# A nanobody against Cas2

The starting design is a nanobody modelled against the CRISPR-associated endonuclease Cas2 from Achromobacter, with CDR2, CDR3 and part of its framework on the target. All structures and binding effects here are computed predictions, not experimental findings.

Target sequence: MAHYFIAYDLTNASQERYQELEDLIESLGTSVHLQYSVFYLRSNMELKALRDTIGTKINKNEKLMVIDAKNCIGKGHGNDWDTLLAVWKRP

Starting nanobody: QVQLQESGGGLVQAGGSLRLSCAASGTTSSFYTMGWYRQAPGKQREWVAGIHGNGDIIYADFVKGRFTISRDNAKNTVFLQMNSLKPEDTAVYYCNRPGPPGRFGYDPWGKGTQVTVSS

This is the structural model for those sequences.
Amino acid sequence: MAHYFIAYDLTNASQERYQELEDLIESLGTSVHLQYSVFYLRSNMELKALRDTIGTKINKNEKLMVIDAKNCIGKGHGNDWDTLLAVWKRP
Amino acid sequence: QVQLQESGGGLVQAGGSLRLSCAASGTTSSFYTMGWYRQAPGKQREWVAGIHGNGDIIYADFVKGRFTISRDNAKNTVFLQMNSLKPEDTAVYYCNRPGPPGRFGYDPWGKGTQVTVSS
Repeated sequence: MAHYFIAYDLTNASQERYQELEDLIESLGTSVHLQYSVFYLRSNMELKALRDTIGTKINKNEKLMVIDAKNCIGKGHGNDWDTLLAVWKRP
Repeated sequence: QVQLQESGGGLVQAGGSLRLSCAASGTTSSFYTMGWYRQAPGKQREWVAGIHGNGDIIYADFVKGRFTISRDNAKNTVFLQMNSLKPEDTAVYYCNRPGPPGRFGYDPWGKGTQVTVSS
């Protein structure tokens, strides 16, 4: 199981497009929605497979980044950070 | 437009049980995460348990097997079964979808449901 962060920029996207992307990310593993366009995701999927799968919802002039993380520190997320730590430390 | 309503709280003696309910209206049922939180007077709100969109369930360490979160998708309802209740579990309990505020077009927090555990 690897720890990923997913960051994206959509351009003039509807609420429906944001919801579709969010639902997709949540289906790929155990996730926490940390910031408007940033997710934490714990998943068995390979880095490239995640980028390719999520990328099907990213248009030509939009951006996607998938980060394989060894550690992380945050500020300001409140209870969402508690949830992230609980997911992170699972066996 | 998702609206969440907590219910099932009450007064119970230590060692007792309560089952909390979180009813969601206007929501789609797939691939969303829900959490239970609690806040005692004068304390910060703390996360208790979560059921994630992929079906994973996670508990805060202090739960120690005493609480069970579950979901009934047919009724759009999430439950928190609380057993072996202790006075320190006294708090207002809330359900909420975690994440940045405002994206889903509803108030982040409801009124909650009071749980009071007497010794």

Numbering is sequential along each chain, not by an antibody scheme. CDR2 sits by the target's G29, T30 and R90, CDR3 lies across target H33 to Y36, and the framework meets target N79, A86 and K89. Each candidate makes replacements in the nanobody and is compared with the reference, the best design so far, initially the starting one.

## The three CDR loops

Q: G53 in CDR2 grazes target E26. R103 in CDR3 forms a salt bridge with target E22, hydrogen-bonds to Q15 and Y36, and rests on Y18 and Y36. What does G53Y/R103Q do?

A: It is predicted to bind far worse, with no reliable pose. Added bulk at 53 or lost charge at 103 could be responsible.

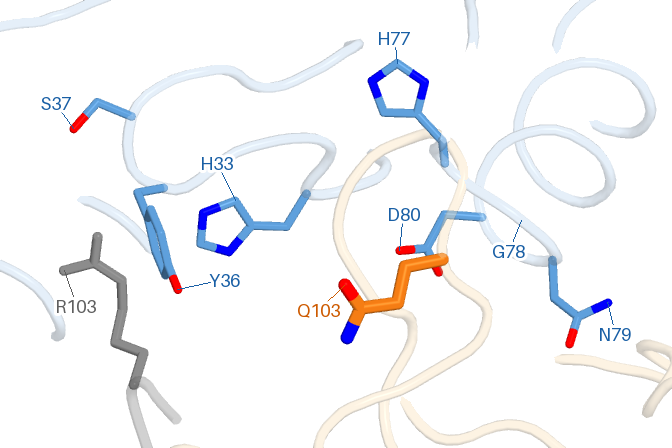
R103Q laid onto the earlier pose near target H33, Y36 and D80, with the old side chain gray, the new orange and target residues blue. Here and below, any dashes link polar atoms that lie close in one sampled model; the text goes by what most predictions agree on, which may be fewer bonds.

Q: P100 in CDR3 rests on target H33, Q35 and Y36. How does P100Y fare?

A: It ranks lower. The tyrosine keeps only H33, suggesting that this loop does not seat the larger ring well.

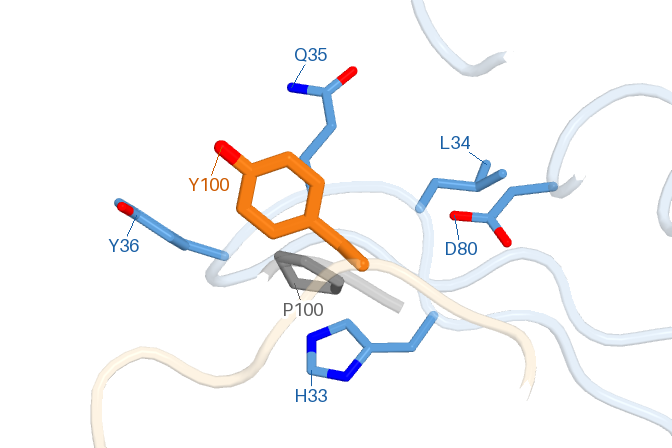
P100Y with target H33 to Y36 and D80.

Q: I58 in CDR2 lies against target A86, V87 and R90, while R103 bridges to E22. What follows from I58L/R103M?

A: The pair is predicted to be very damaging, and no trustworthy pose emerges. Methionine lacks arginine's charge and leucine branches differently from isoleucine, but their effects cannot be separated.

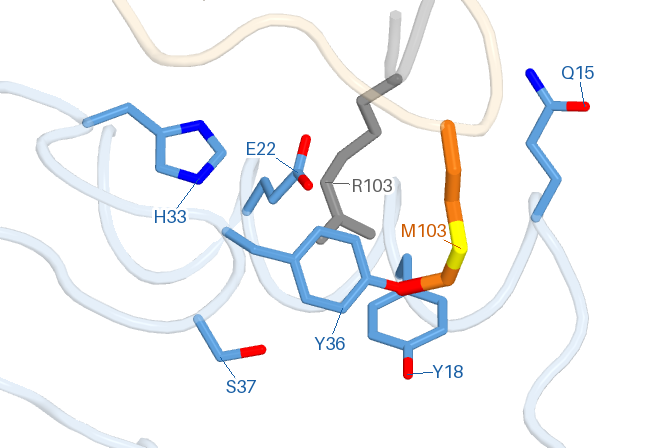
R103M with target Q15, Y18, E22 and Y36.

Q: Y32 in CDR1 only brushes target E26. What is the effect of Y32R?

A: It is predicted to improve binding and becomes the reference. R32 lightly touches target Q19 and E26, while binder R97 loses its salt bridge to E26. These contacts explain little, though a positive charge plausibly suits this acidic helix.

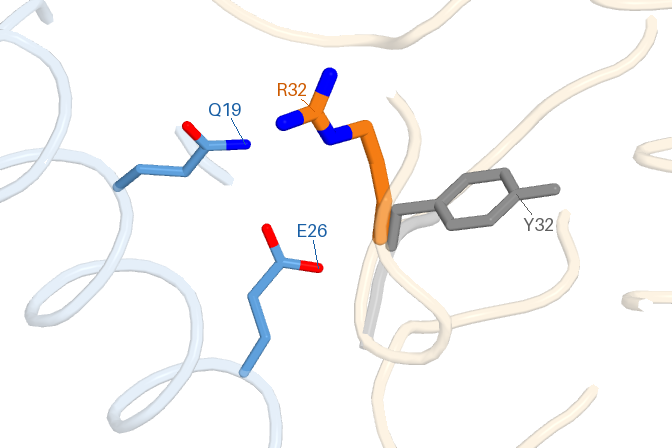
Y32R with target Q19 and E26.

## CDR2 and CDR3 side chains

Q: D56 in CDR2 hydrogen-bonds to target T30 and pairs with R90. How does D56W compare?

A: It is a far poorer predicted binder. Tryptophan lies against target T30, V87 and R90, but both polar links vanish, as do framework contacts with N79 and A86. Bulk apparently cannot substitute for the carboxylate.

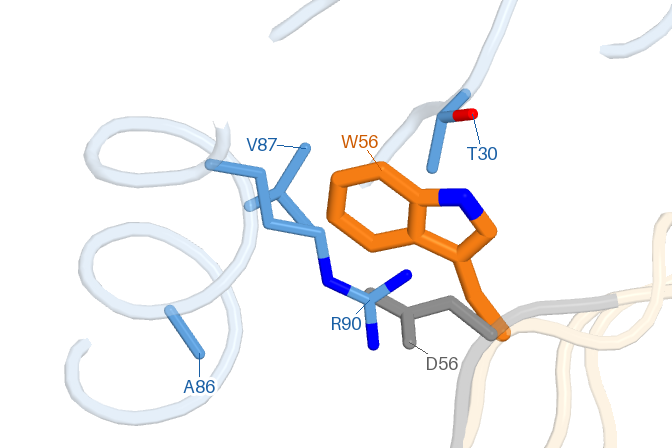
D56W near target T30, V87 and R90, with the old binder laid onto the new pose.

Q: P100 covers target H33, Q35 and Y36, and R103 engages Y18, E22 and Y36. What about P100G/R103Y?

A: This candidate ranks far lower. G100 makes backbone hydrogen bonds to target H33 and D80, binder P101 takes over the packing on Q35 and Y36, and Y103 meets Q15 and Y18 without a salt bridge. The loop seems to rearrange, and either replacement could be the cause.

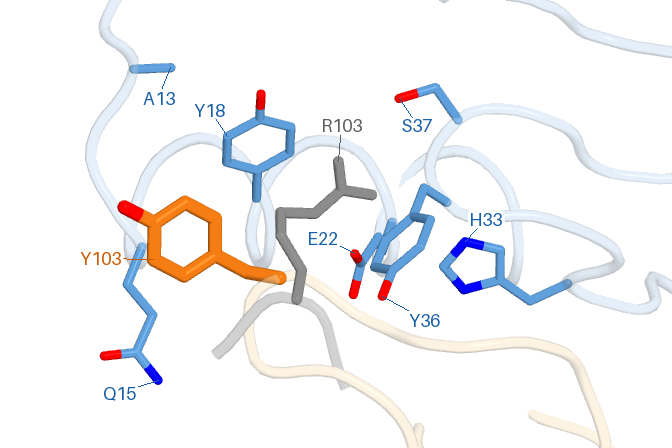
R103Y with target Q15, Y18, E22 and Y36.

Q: I58 sits against target A86, V87 and R90. What happens with I58T?

A: It is predicted to bind far better and joins R32 in the reference. Threonine itself makes only light contact, but binder W47 gains target D82 and T83, and the backbone of binder I57 hydrogen-bonds to R90. The smaller side chain may let its neighbours settle closer.

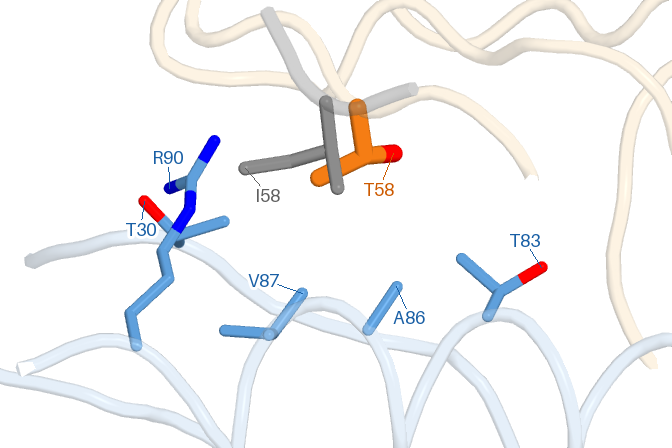
I58T with target T83, A86, V87 and R90.

## Around CDR3 and CDR1

Q: P101 in CDR3 now just grazes target Y36. How does P101G rank?

A: About level with the reference. Glycine has no lasting target contact, and binder W47 loses its hydrogen bond to target T83. The proline ring appears dispensable.

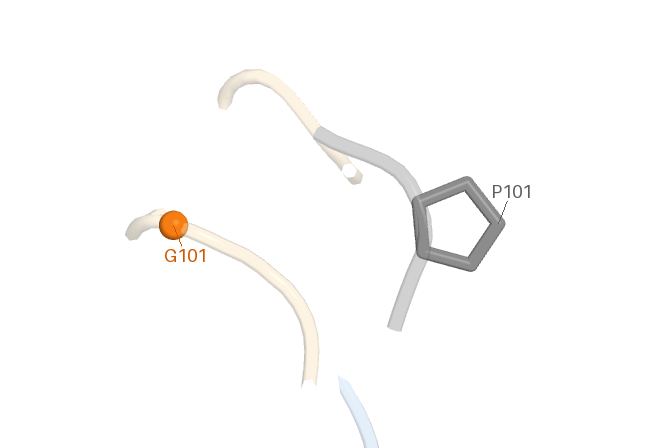
P101G, with the old binder laid onto the new pose and no target residue close enough to draw.

Q: G102 also skims target Y36. What comes of G102S?

A: It is predicted to be tolerated, without gain. Serine skims Y36 too, its hydroxyl apparently finding no partner on the target.

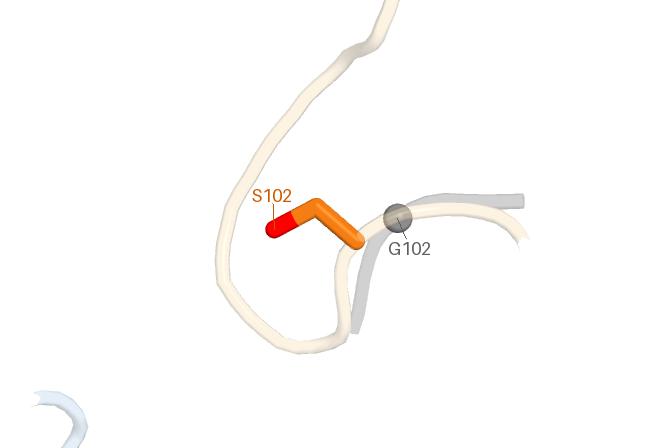
G102S, with no target residue close enough to draw.

Q: P100 rests on target H33, Q35 and Y36, with P101 faintly touching Y36. What does P100Y/P101G do?

A: It is predicted to impair binding. Y100 hardly reaches target H33, and G101 brushes Y36. Since P101G alone is neutral, the tyrosine is the likelier cause.

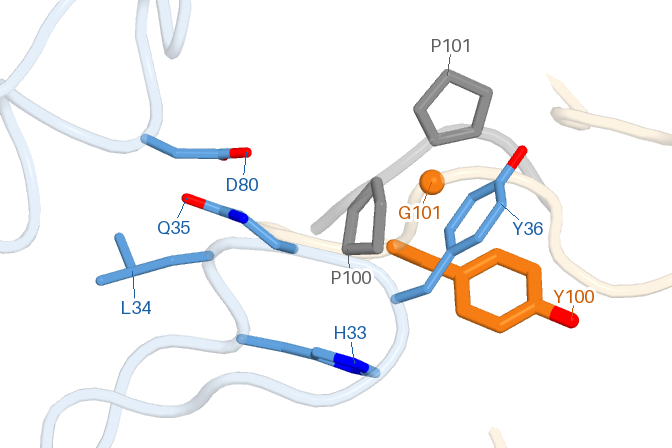
P100Y/P101G with target H33 to Y36 and D80.

Q: S29 in CDR1 lightly touches target Q19 and D23. How does S29N fare?

A: Predicted binding is essentially unchanged. Asparagine holds no steady contact, suggesting that this position contributes little.

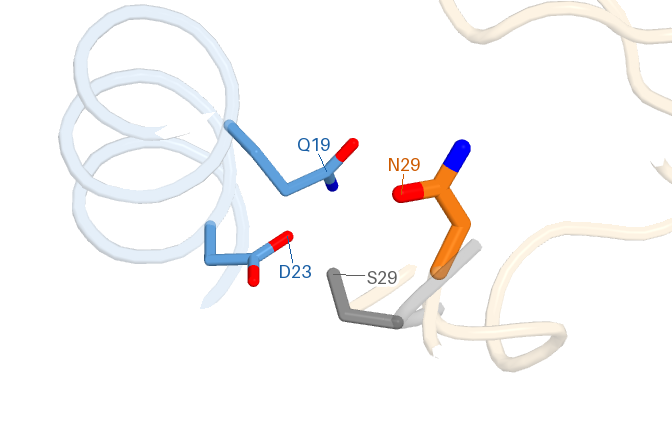
S29N with target Q19 and D23.

Q: With P100 on target H33, Q35 and Y36, and G102 at the edge of Y36, what results from P100Y/G102S?

A: A poorer predicted binder. Y100 covers target H33 through Y36 and bonds to H33 backbone to backbone, S102 still skims Y36, and binder W47 loses its bond to T83. The contacts do not readily explain the decline.

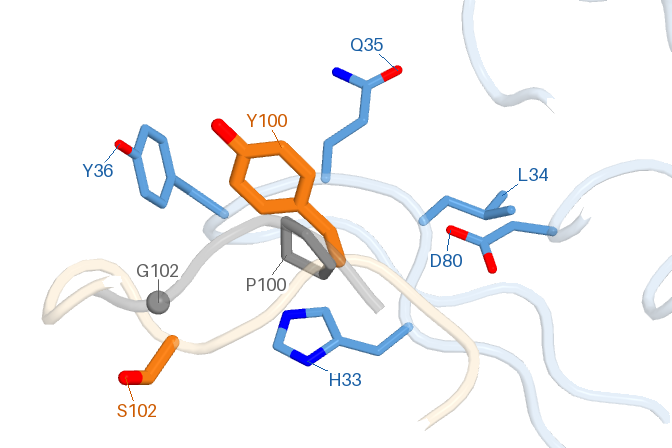
P100Y/G102S with target H33 to Y36 and D80.

Q: F104 in CDR3 leans on target Q15 and Y18. What is predicted for F104W?

A: It ranks about the same. Tryptophan keeps Q15 but leaves Y18, so the larger ring seems to add nothing.

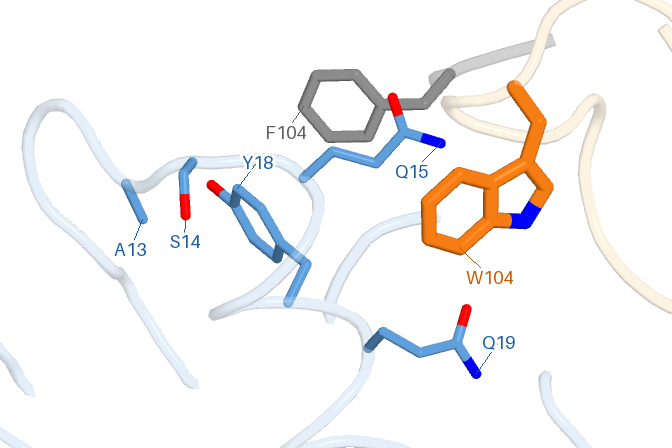
F104W with target S14, Q15 and Y18.

Q: P101 has only its slight contact with target Y36. How does P101S compare?

A: It is predicted to be neutral. Serine retains that slight contact, again suggesting that proline is unnecessary here.

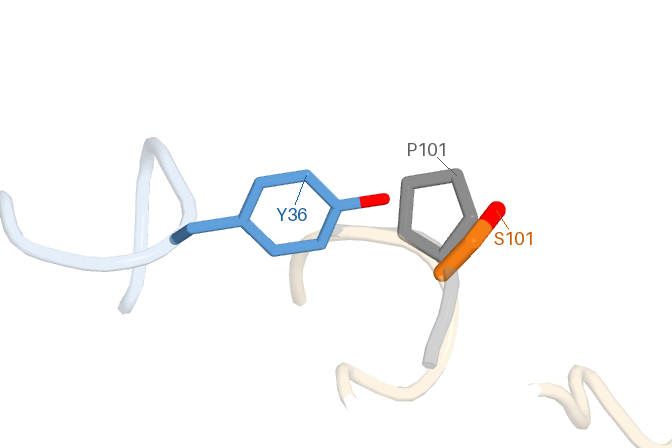
P101S with target Y36.

## CDR2 and CDR3 along the target's strand and helix

Q: N54 in CDR2 hydrogen-bonds to target T30 and the backbones of E26 and G29. What follows from N54G?

A: It is predicted to bind far worse. Glycine makes no stable contact, and new contacts from binder T33 to target E26 and binder T58 to V87 do not compensate. The asparagine amide probably pins CDR2 in place.

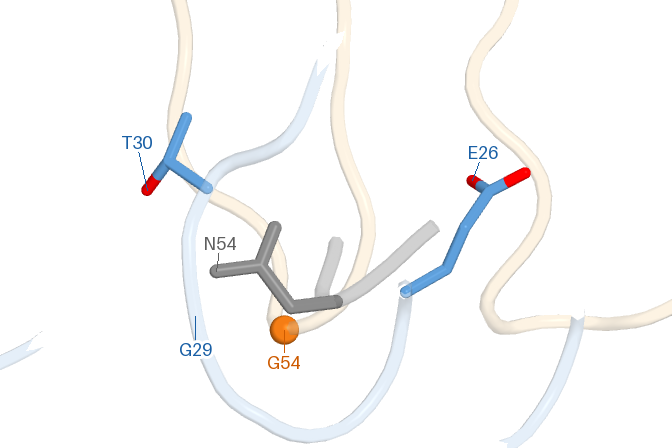
N54G with target E26, G29 and T30.

Q: P98 in CDR3 grazes target D80, and P100 lies on H33, Q35 and Y36. How does P98L/P100Y fare?

A: The pair is predicted to be advantageous, and both replacements enter the reference. L98 packs against target T83, while Y100 spans H33 through Y36 and its backbone hydrogen-bonds to H33 and D80. Binder W47 trades its bond to T83 for one to N79, F104 gains target S14, and R103 loses its salt bridge to E22.

Every other candidate with Y100 ranks lower than its reference, so leucine may free the loop to seat the ring, or may itself outweigh the ring's cost. P98L is never tested alone.

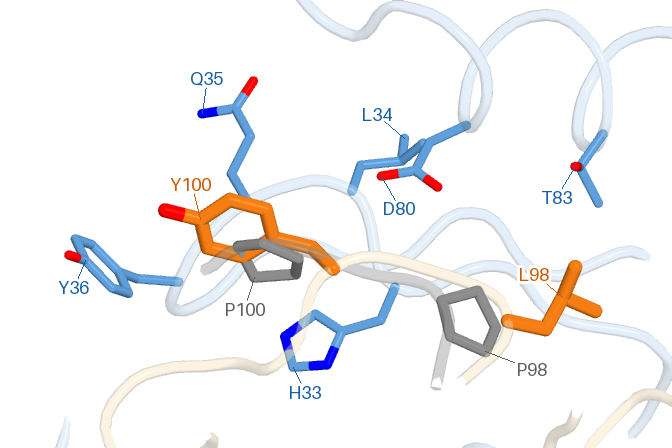
P98L/P100Y with target H33 to Y36, D80 and T83.

Q: I57 in CDR2 hydrogen-bonds to target R90 through its backbone. What does I57P do?

A: It ranks lower. The bond survives, but binder T58 loses target A86. Proline's rigid ring may distort this stretch of backbone.

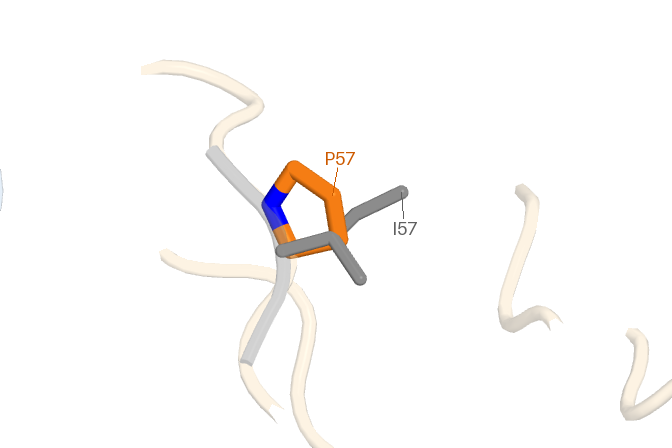
I57P, with no target residue close enough to draw.

Q: T58 rests on target A86. What is the effect of T58E?

A: It is predicted to be very damaging. Glutamate reaches target A86 and V87 and pairs with R90, but binder I57 loses its bond to R90, D56 its packing on T30, and D61 its salt bridge to K89. The longer side chain seems to displace its neighbours.

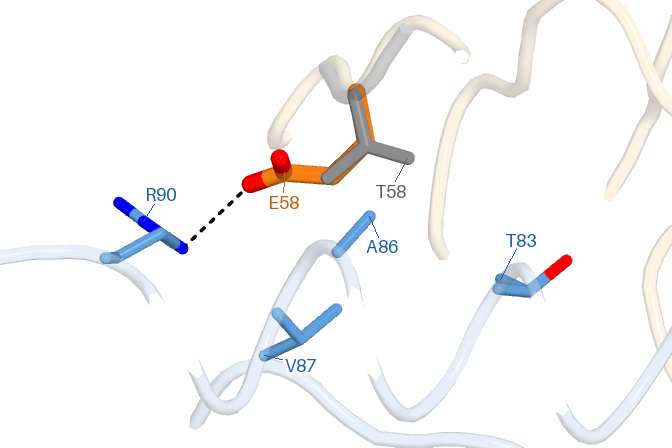
T58E with target T83, A86, V87 and R90.

## The whole interface

The best design, Y32R/I58T/P98L/P100Y, is predicted to bind far better than the start, and its modelled interface is confident.

Final nanobody: QVQLQESGGGLVQAGGSLRLSCAASGTTSSFRTMGWYRQAPGKQREWVAGIHGNGDITYADFVKGRFTISRDNAKNTVFLQMNSLKPEDTAVYYCNRLGYPGRFGYDPWGKGTQVTVSS

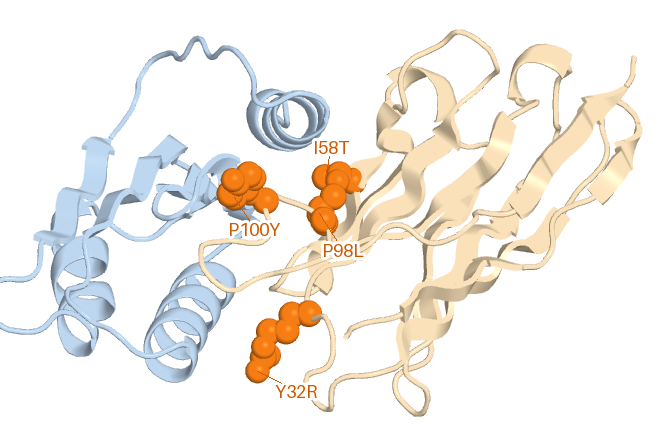
The final complex, with the target pale blue, the binder pale orange and side chains that differ from the start as orange spheres.

In CDR2, the predictions favor an amide at 54 for target G29 and T30, a carboxylate at 56 for T30 and R90, and a small threonine at 58 beside A86. In CDR1 they favor arginine at 32, which in the final model pairs with target D23. Binder H52 and framework residues Y37, R45, W47 and D61 also carry contacts but are never varied.

In CDR3, they favor leucine at 98 against target T83 together with tyrosine at 100 over H33 to Y36. An aromatic ring at 104 suits target Q15. Keeping R103 is prudent, although it is only ever replaced alongside another residue. Positions 29, 101 and 102 tolerate the small replacements tried.

The predictions argue against glycine at 54, tryptophan at 56, proline at 57, glutamate at 58, and Y100 without L98. On this target, a new contact appears to be worth little if it unseats those around it.